Interviewer: The target is RNA polymerase subunit sigma-24 from Desulfitibacter: MENFTEIYKRYKLMIYRYFLYLTTSDYLAEELTQETFYQVYVSYGEFKGGSSISTWIIAIARRVYLKYLRQDKKQLTLENGLDEVCAAIDGLPEVILDNKEFRKEILDTLQLLPEIYRSVIILREIEERSFEEIAAVLGKSPSSIRVILHRAKKRFRELFNAKIG

The starting design is a 68-residue minibinder: MKKEFKDKKDFEKFIKALDNFLTLKFAKVVFSSSDDDDVDLTPKAKKRVKRYLKKNEKEIDEIEELLK

Folding the sequences together gives this model.
């Protein structure tokens, strides 16, 4: 089994990317990534190999994210949420385009999805996980993941249409 | 990943390029295969997506080669 340093180097980018798309904040993505690998570190001796190491790490990341959502909603201060992105959301006409604007439109639309839809679409389309891997992470059946993905993509397009006009 | 990075700036440049590529890949999958029955992009939204895809066409090819 790889030591913790090798696991961190191999999977840090994957986990950072997962959180970046979930939270739309580089700052939060870094914070949640560090917390995730701390939990991986303290739990590493208990990994039994019932799933791939990557699936196990993603499962830990999701638990970290859900804990963050629970704490953030209780702390409801709003000034920290998406503070690094809020200026770009408010001032942009929908006809002016560049890479930063398009990326933000995608990320903002993802934020409007229910959390489960957002997680499934990110794990499938960004992280390229199999339906079986996603099912294991979310505690659902693979057939449920297929249905959720279809609905998530449909809802994403509806919201994107509304945002663009 | 096959690339080794000379310094922190080199790593940060690669991460930004990868992030842009992944956003583009996401857009292609979500917007282009809509064989979905009912919800399709409005003409305005389609134009927005097409402009982004065309603008990044060469960068896509370059990054895809790097990731092989």
């Amino acid at each position: 089994m790889e030591n913790f340093t090798e696991i961190y180097k191999r999977y840090k980018l994957m986990i950072y990317r997962y959180f970046l798309y979930l939270t739309t904040s580089d700052y939060l993505a870094e914070e949640l990534t560090q917390e995730t690998f701390y939990q991986v570190y303290v739990s590493y001796g208990e990994f039994k190999g019932g799933s791939s190491i990557s699936t196990w790490i993603i499962a830990i990341a999701r638990r970290v994210y859900l804990k963050y959502l629970r704490q953030d909603k209780k702390q409801l201060t709003l000034e920290n949420g998406l503070d690094e992105v809020c200026a770009a959301i408010d001032g942009l006409p929908e006809v002016i385009l560049d890479n930063k604007e398009f990326r933000k439109e995608i990320l903002d639309t993802l934020q409007l999805l229910p959390e489960i839809y957002r997680s499934v679409i990110i794990l499938r389309e960004i992280e390229e996980r199999s339906f079986e891997e996603i099912a294991a992470v979310l505690g659902k059946s693979p057939s449920s993941i297929r249905v959720i993905l279809h609905r998530a993509k449909k809802r994403f397009r509806e919201l994107f249409n509304a945002k663009i006009g | 990943m096959k690339k080794e990075f000379k310094d922190k700036k080199d790593f940060e440049k690669f991460i930004k390029a990868l992030d842009n590529f992944l956003t583009l890949k996401f857009a292609k999958v979500v917007f282009s295969s809509s064989d979905d029955d009912d919800v399709d992009l409005t003409p305005k939204a389609k134009k927005r997506v097409k402009r982004y895809l065309k603008k990044n066409e060469k960068e896509i090819d370059e990054i895809e080669e790097l990731l092989k």

How does it sit?

Designer: Its first helix lays Phe26, Val30 and Phe31 against a hydrophobic patch around the target's Phe156. A loop runs past target Arg157 and Asn161, and the second helix covers target Phe102, Phe160 and Ile164. These structures are computed, and each effect reflects a model's rating of the interface, not a measurement.

Interviewer: Which binds more tightly, the D19E variant or the starting design?

Designer: Neither; they are predicted to be equivalent. Asp19, in the binder's first helix, forms a salt bridge with target Arg103, while the longer glutamate finds no lasting partner. The bridge seems dispensable, and the start remains the incumbent, our best so far.

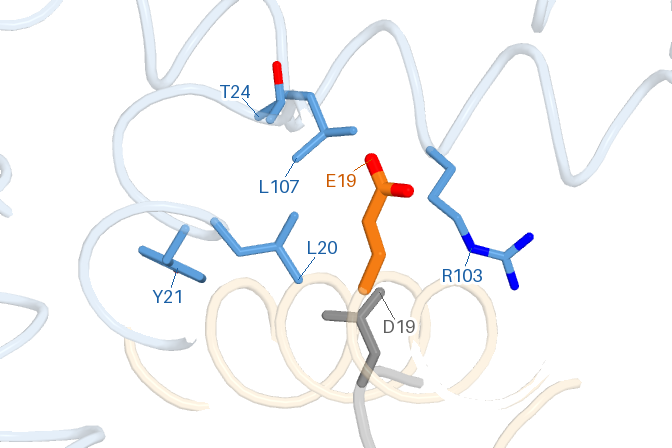
D19E, with the old side chain gray, the new one orange, and target residues including Tyr21 and Arg103 blue. The close-ups each come from a single predicted structure, whose polar contacts are dashed; only those that persist from model to model count as bonds in the text.

Interviewer: Do V39A, L41Q and K44D make the binder stickier?

Designer: No, less sticky in the prediction. The binder's loop residues Val39 and Leu41 lean on target Arg157, and its Lys44 hydrogen-bonds to the backbone of target Ile164. The variant cannot be placed reliably. Lost hydrophobic contact may contribute, but I can't single out one mutation.

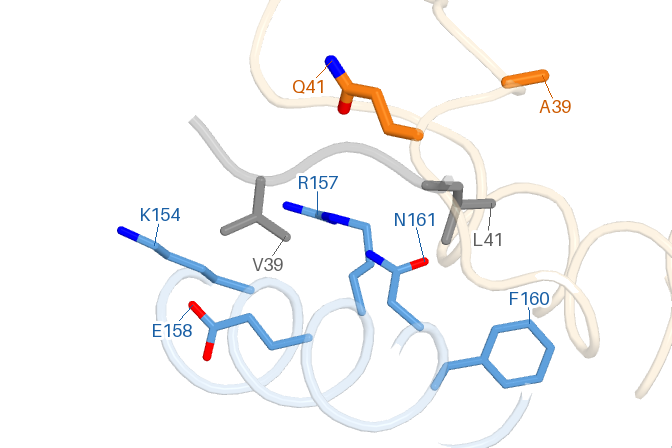
V39A and L41Q laid onto the earlier pose, near target Lys154, Arg157 and Glu158.

Interviewer: Does it bind better with F31V, L41M and K44L?

Designer: No, predicted binding is worse, and the pose is uncertain. Binder Phe31 nestles among target Ile106, Phe156, Arg157 and Phe160. Valine could leave a gap, though the other mutations may also disturb contacts with target Arg157 and Ile164.

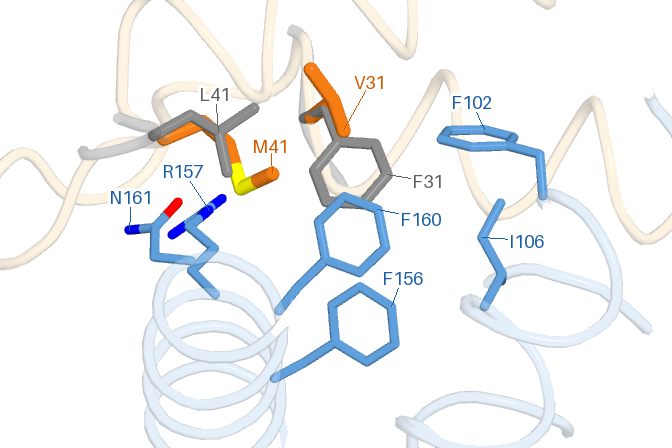
L41M and F31V near target Ile106, Phe156, Arg157 and Phe160.

Interviewer: Explain what Y52F does to binding.

Designer: It leaves predicted binding about unchanged, so the incumbent stays. Tyr52, in the binder's second helix, rests against target Asn99 and Phe102. Phenylalanine keeps the ring, suggesting the hydroxyl matters little, but the variant's placement is too doubtful to confirm that.

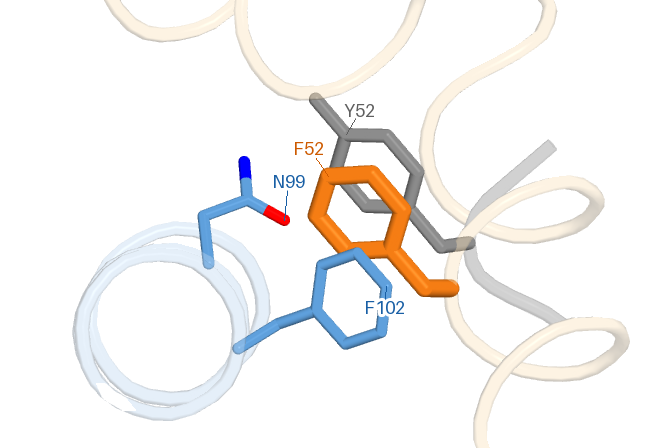
Y52F beside target Asn99 and Phe102.

Interviewer: What does N20Q do to the interaction?

Designer: It tightens the modelled interaction, giving a new incumbent. Neither asparagine nor the longer glutamine at this first-helix position touches the target consistently, so the contacts don't explain the gain.

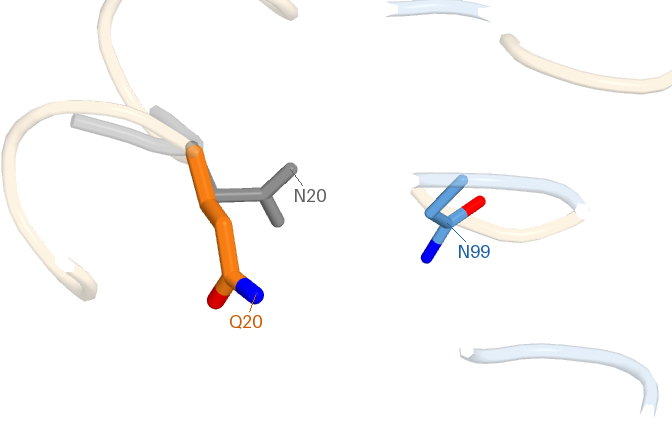
N20Q with target Asn99.

Interviewer: Should I worry about binding with L41V?

Designer: Yes, it is predicted to worsen. Leu41 in the binder's loop lies against target Arg157, and with valine no dependable pose emerges. Both side chains are hydrophobic, so leucine's reach or shape probably matters.

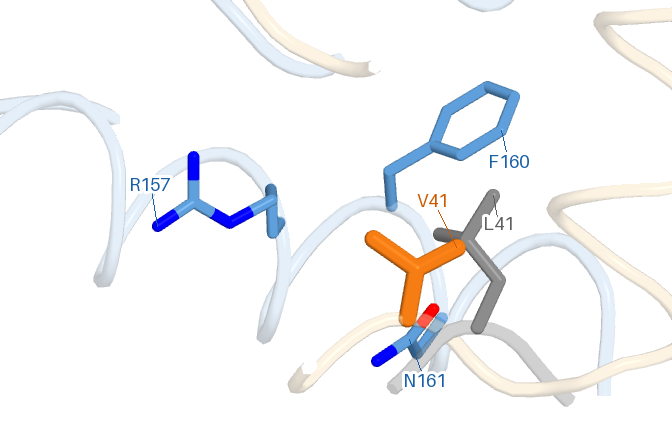
L41V near target Arg157, Phe160 and Asn161.

Interviewer: Compare the variant carrying D19S and L41D with the incumbent. Which binds more tightly?

Designer: The incumbent, by a wide predicted margin. There, binder Asp19 bonds with target Tyr21 and Arg103, while the variant has no clear pose. Putting a charge in place of the binder's sensitive Leu41 may be costly, but this round can't separate the mutations.

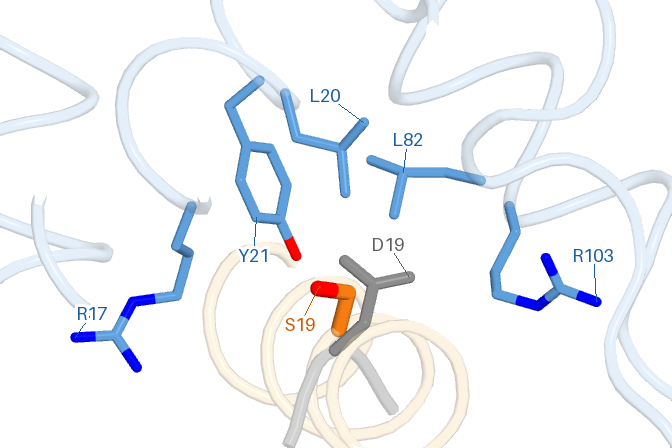
D19S near target Arg17, Tyr21 and Arg103.

Interviewer: Is the binder stickier with F11Y, D40G and K44R?

Designer: No, about equally sticky as modelled, so none is kept. Binder position 11 trades contact with target Lys12 for a hydrogen bond to target Glu30. Glycine preserves the loop's backbone bond to target Asn161, which needs no side chain. Binder Arg44 still touches target Ile164 but loses lysine's hydrogen bond.

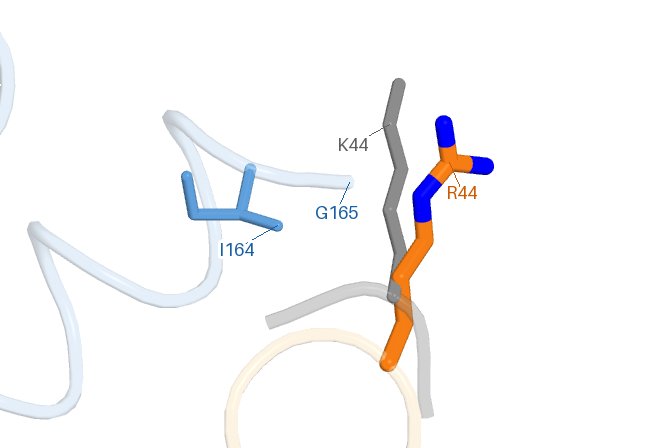
K44R beside target Ile164 and Gly165.

Interviewer: Does it bind better with R48K?

Designer: No, it is predicted to bind worse. Arg48, in the binder's second helix, forms salt bridges with target Asp98 and Glu105 and lies against target Phe102. Lysine keeps only the Glu105 bridge and touches target Ile164, while binder Arg51 also loses target Asp98. Charge alone apparently cannot replace arginine's broader contacts.

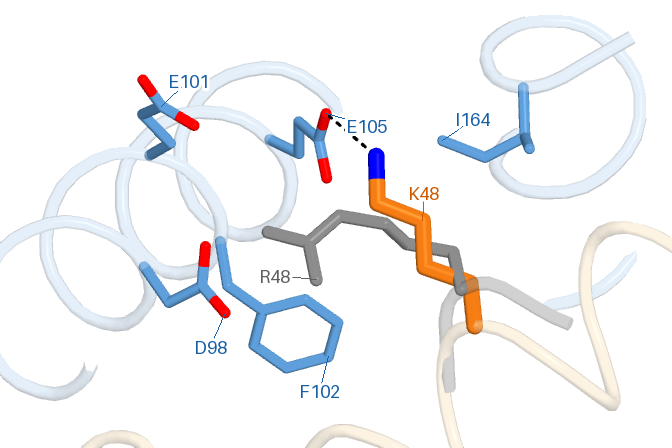
R48K among target Asp98, Phe102, Glu105 and Ile164.

Interviewer: Explain what A27L, V39A and R48Q do together.

Designer: They severely impair predicted binding, leaving no trustworthy pose. Binder Ala27 and Arg48 both meet target Phe102, and binder Val39 lies along target Lys154, Arg157 and Glu158. Crowding by leucine, reduced loop packing and lost salt bridges are all possible causes.

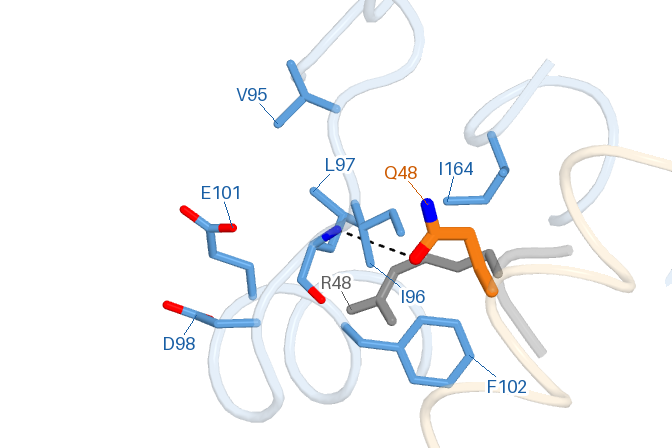
R48Q near target Asp98, Phe102 and Ile164.

Interviewer: Say what K2R and F26I do to the interaction.

Designer: They tighten it in the prediction, and both join the incumbent. In the first helix, isoleucine keeps target Ile106 and Phe156 from phenylalanine's wider set of partners. Binder position 2, previously free, now grazes target Glu30.

The pose also shifts. Binder Met1 reaches target Tyr16 and Glu30, and binder Glu4 pairs with target Lys12, while binder Thr23 loses its hydrogen bond to target Tyr21. The newly engaged N-terminus may explain the gain, but neither mutation can claim it alone.

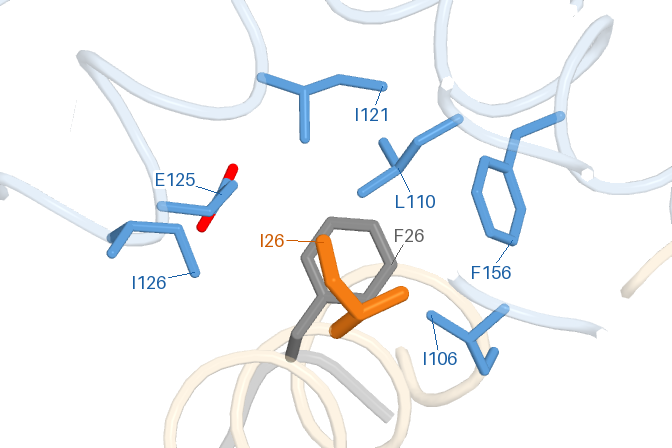
F26I among target Ile106, Leu110, Ile126 and Phe156.

Interviewer: Should L22F with V49P worry me?

Designer: Yes, binding is predicted to worsen sharply, with no reliable placement. Binder Leu22 fits among target Tyr21, Leu107, Leu110 and Ile126, where a ring might be too bulky. Binder Val49 meets target Phe102 and Phe160, and proline there could disrupt the second helix.

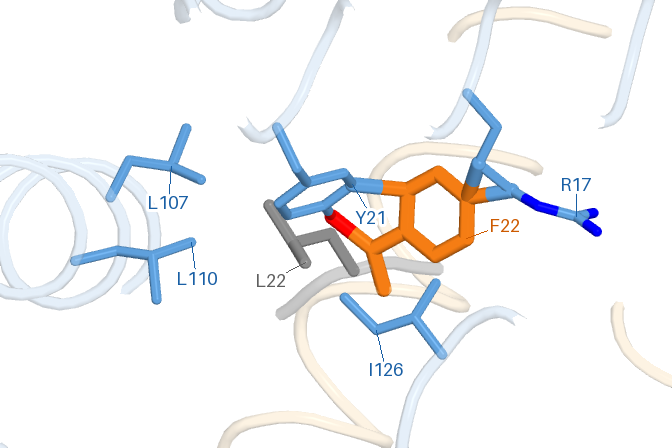
L22F among target Tyr21, Leu107, Leu110 and Ile126.

Interviewer: Which holds the target more tightly, the E12R variant or the incumbent?

Designer: The incumbent is predicted to, by far. Glu12, in the binder's first helix, only brushes target Val85, and arginine has no steady partner. Although the loop gains some packing, binder Met1 and Glu4 lose their hold on target Tyr16, Glu30 and Lys12. The charge reversal may therefore act indirectly.

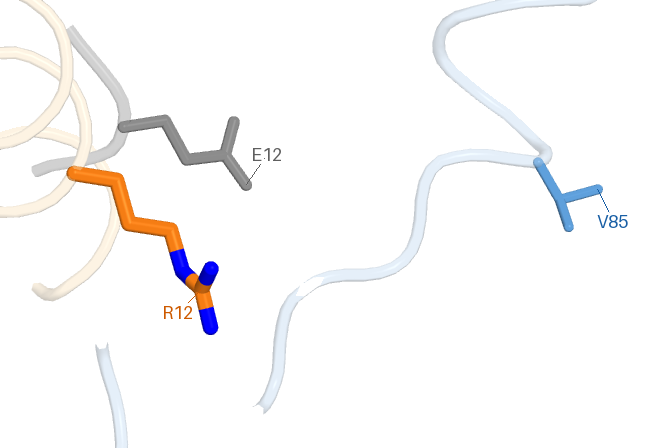
E12R with target Val85.

Interviewer: Do F21N, L22I and L41Q make it stickier?

Designer: No, far less sticky as computed, and the pose is unresolved. Binder Phe21 covers target Arg17 and Ile126, next to the pocket holding binder Leu22, while binder Leu41 meets target Arg157. Making two hydrophobic side chains polar and reshaping another plausibly weakens both helix and loop contacts.

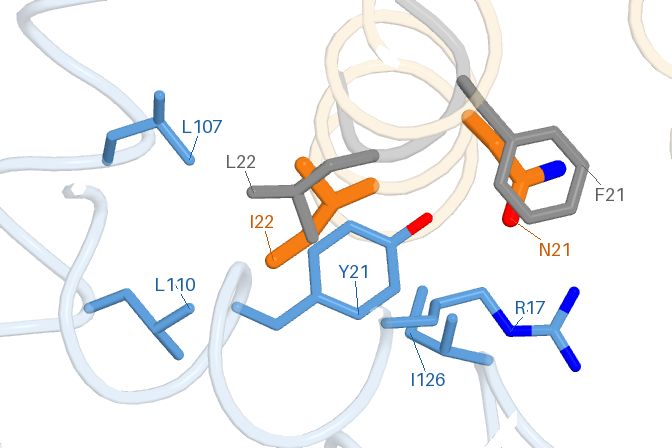
L22I and F21N near target Arg17, Tyr21 and Ile126.

Interviewer: Does it bind better with L22T alone?

Designer: No, modelled binding is worse. Threonine still touches target Tyr21 and Ile126 but misses Leu107 and Leu110, suggesting it is too short and polar for that pocket. New hydrogen bonds appear elsewhere, but the binder's Met1 and Glu4 again lose contacts.

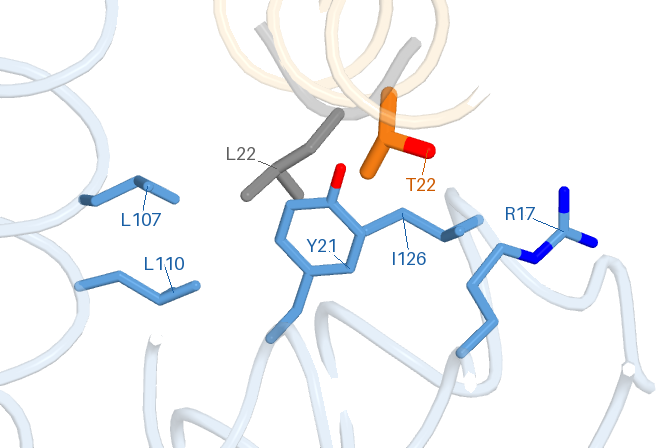
L22T with target Tyr21, Leu107, Leu110 and Ile126.

Interviewer: Explain how F31W affects binding.

Designer: Predicted binding is about unchanged, and the incumbent stands. Tryptophan gives up phenylalanine's steady contacts with target Ile106, Phe156, Arg157 and Phe160, while binder Leu18 gains target Tyr21. The contacts don't readily explain why that costs so little.

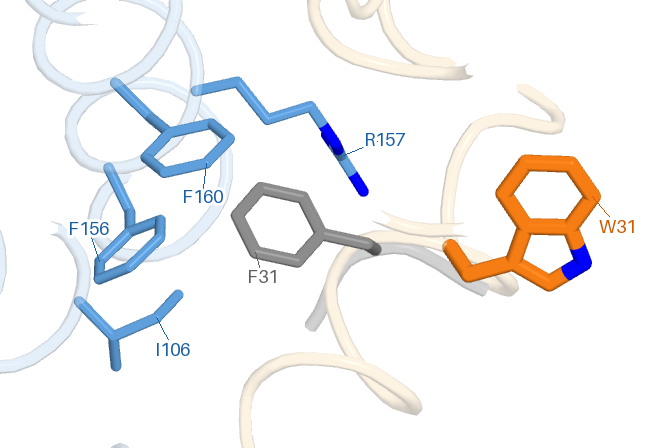
F31W near target Ile106, Phe156, Arg157 and Phe160.

Interviewer: What does F14Y do to the interaction?

Designer: It is predicted to tighten it, and is carried forward. In the binder's first helix, Phe14 touches target Leu13 and Tyr16, whereas tyrosine keeps only Leu13. Its hydroxyl shows no bond here, so the benefit may come from repacking: binder Leu18 moves from target Tyr16 to Tyr21, and binder Asp19 and Val39 gain target Arg103 and Lys154, respectively.

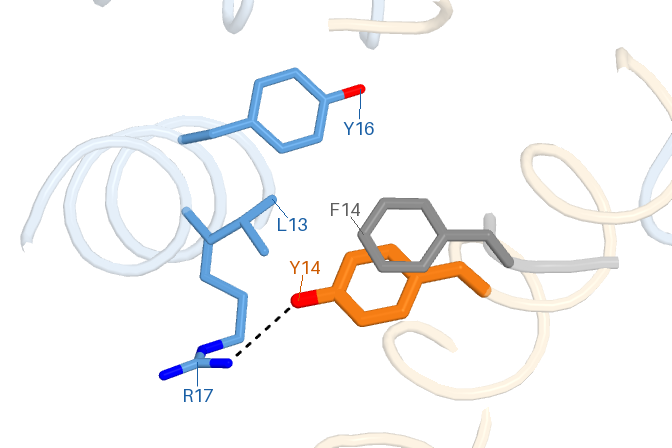
F14Y beside target Leu13, Tyr16 and Arg17.

Interviewer: Should I worry about combining F11Y, L18S and R48I?

Designer: No, they are expected to enhance binding, and all are kept. Where binder Phe11 simply touches target Tyr16, tyrosine hydrogen-bonds to both Tyr16 and Asp26 of the target. Binder Leu18 sits against target Arg17, Leu20 and Tyr21, while serine just skims the latter two. At binder position 48, isoleucine exchanges salt bridges for hydrophobic contact with target Val95, Leu97 and Ile164, retaining Phe102. The new bonds and packing may outweigh the losses, but no mutation is isolated.

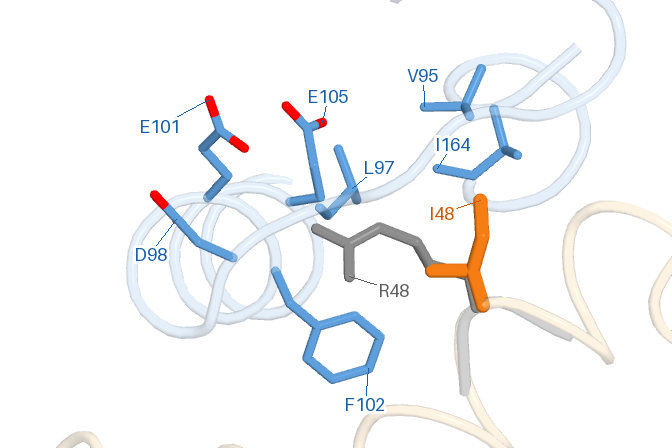
R48I among target Val95, Leu97, Phe102 and Ile164.

Interviewer: Which design is best overall?

Designer: The one carrying K2R, F11Y, F14Y, L18S, N20Q, F26I and R48I. Its interface is confidently modelled, and it is predicted to bind far better than the start: MRKEFKDKKDYEKYIKASDQFLTLKIAKVVFSSSDDDDVDLTPKAKKIVKRYLKKNEKEIDEIEELLK

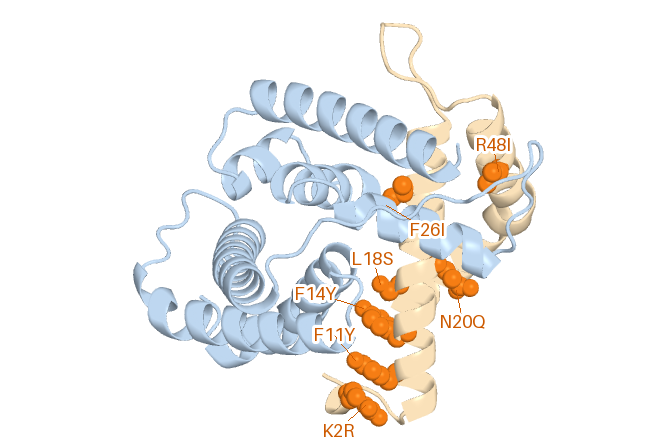
The final complex, with the target pale blue, the binder pale orange, and side chains that differ from the start as orange spheres.

Interviewer: So what does this target want from a binder?

Designer: The predictions favor a hydrophobic face on the first helix, with binder Leu22 reaching target Leu107 and Leu110, and binder Ile26 and Val30 against target Phe156. Nearer the N-terminus they favor polar partners: in the final complex, binder Tyr11 bonds to target Tyr16 and Asp26, binder Tyr14 to target Arg17, and binder Glu4 to target Lys12.

The loop does best with its Leu41 against target Arg157 and its backbone bonded to target Asn161. The second helix covers the target's Phe102, Phe160 and Ile164 with its own nonpolar Ala45, Ile48 and Val49. Position 48 appears to need broad contact, whether from arginine's salt bridges and packing or, alongside other mutations, from isoleucine.

The predictions argue against shortening the binder's Leu22 or Leu41, reversing the charge of its Glu12, or putting lysine at position 48. Proline in the second helix is also suspect, though that evidence comes only from a paired change.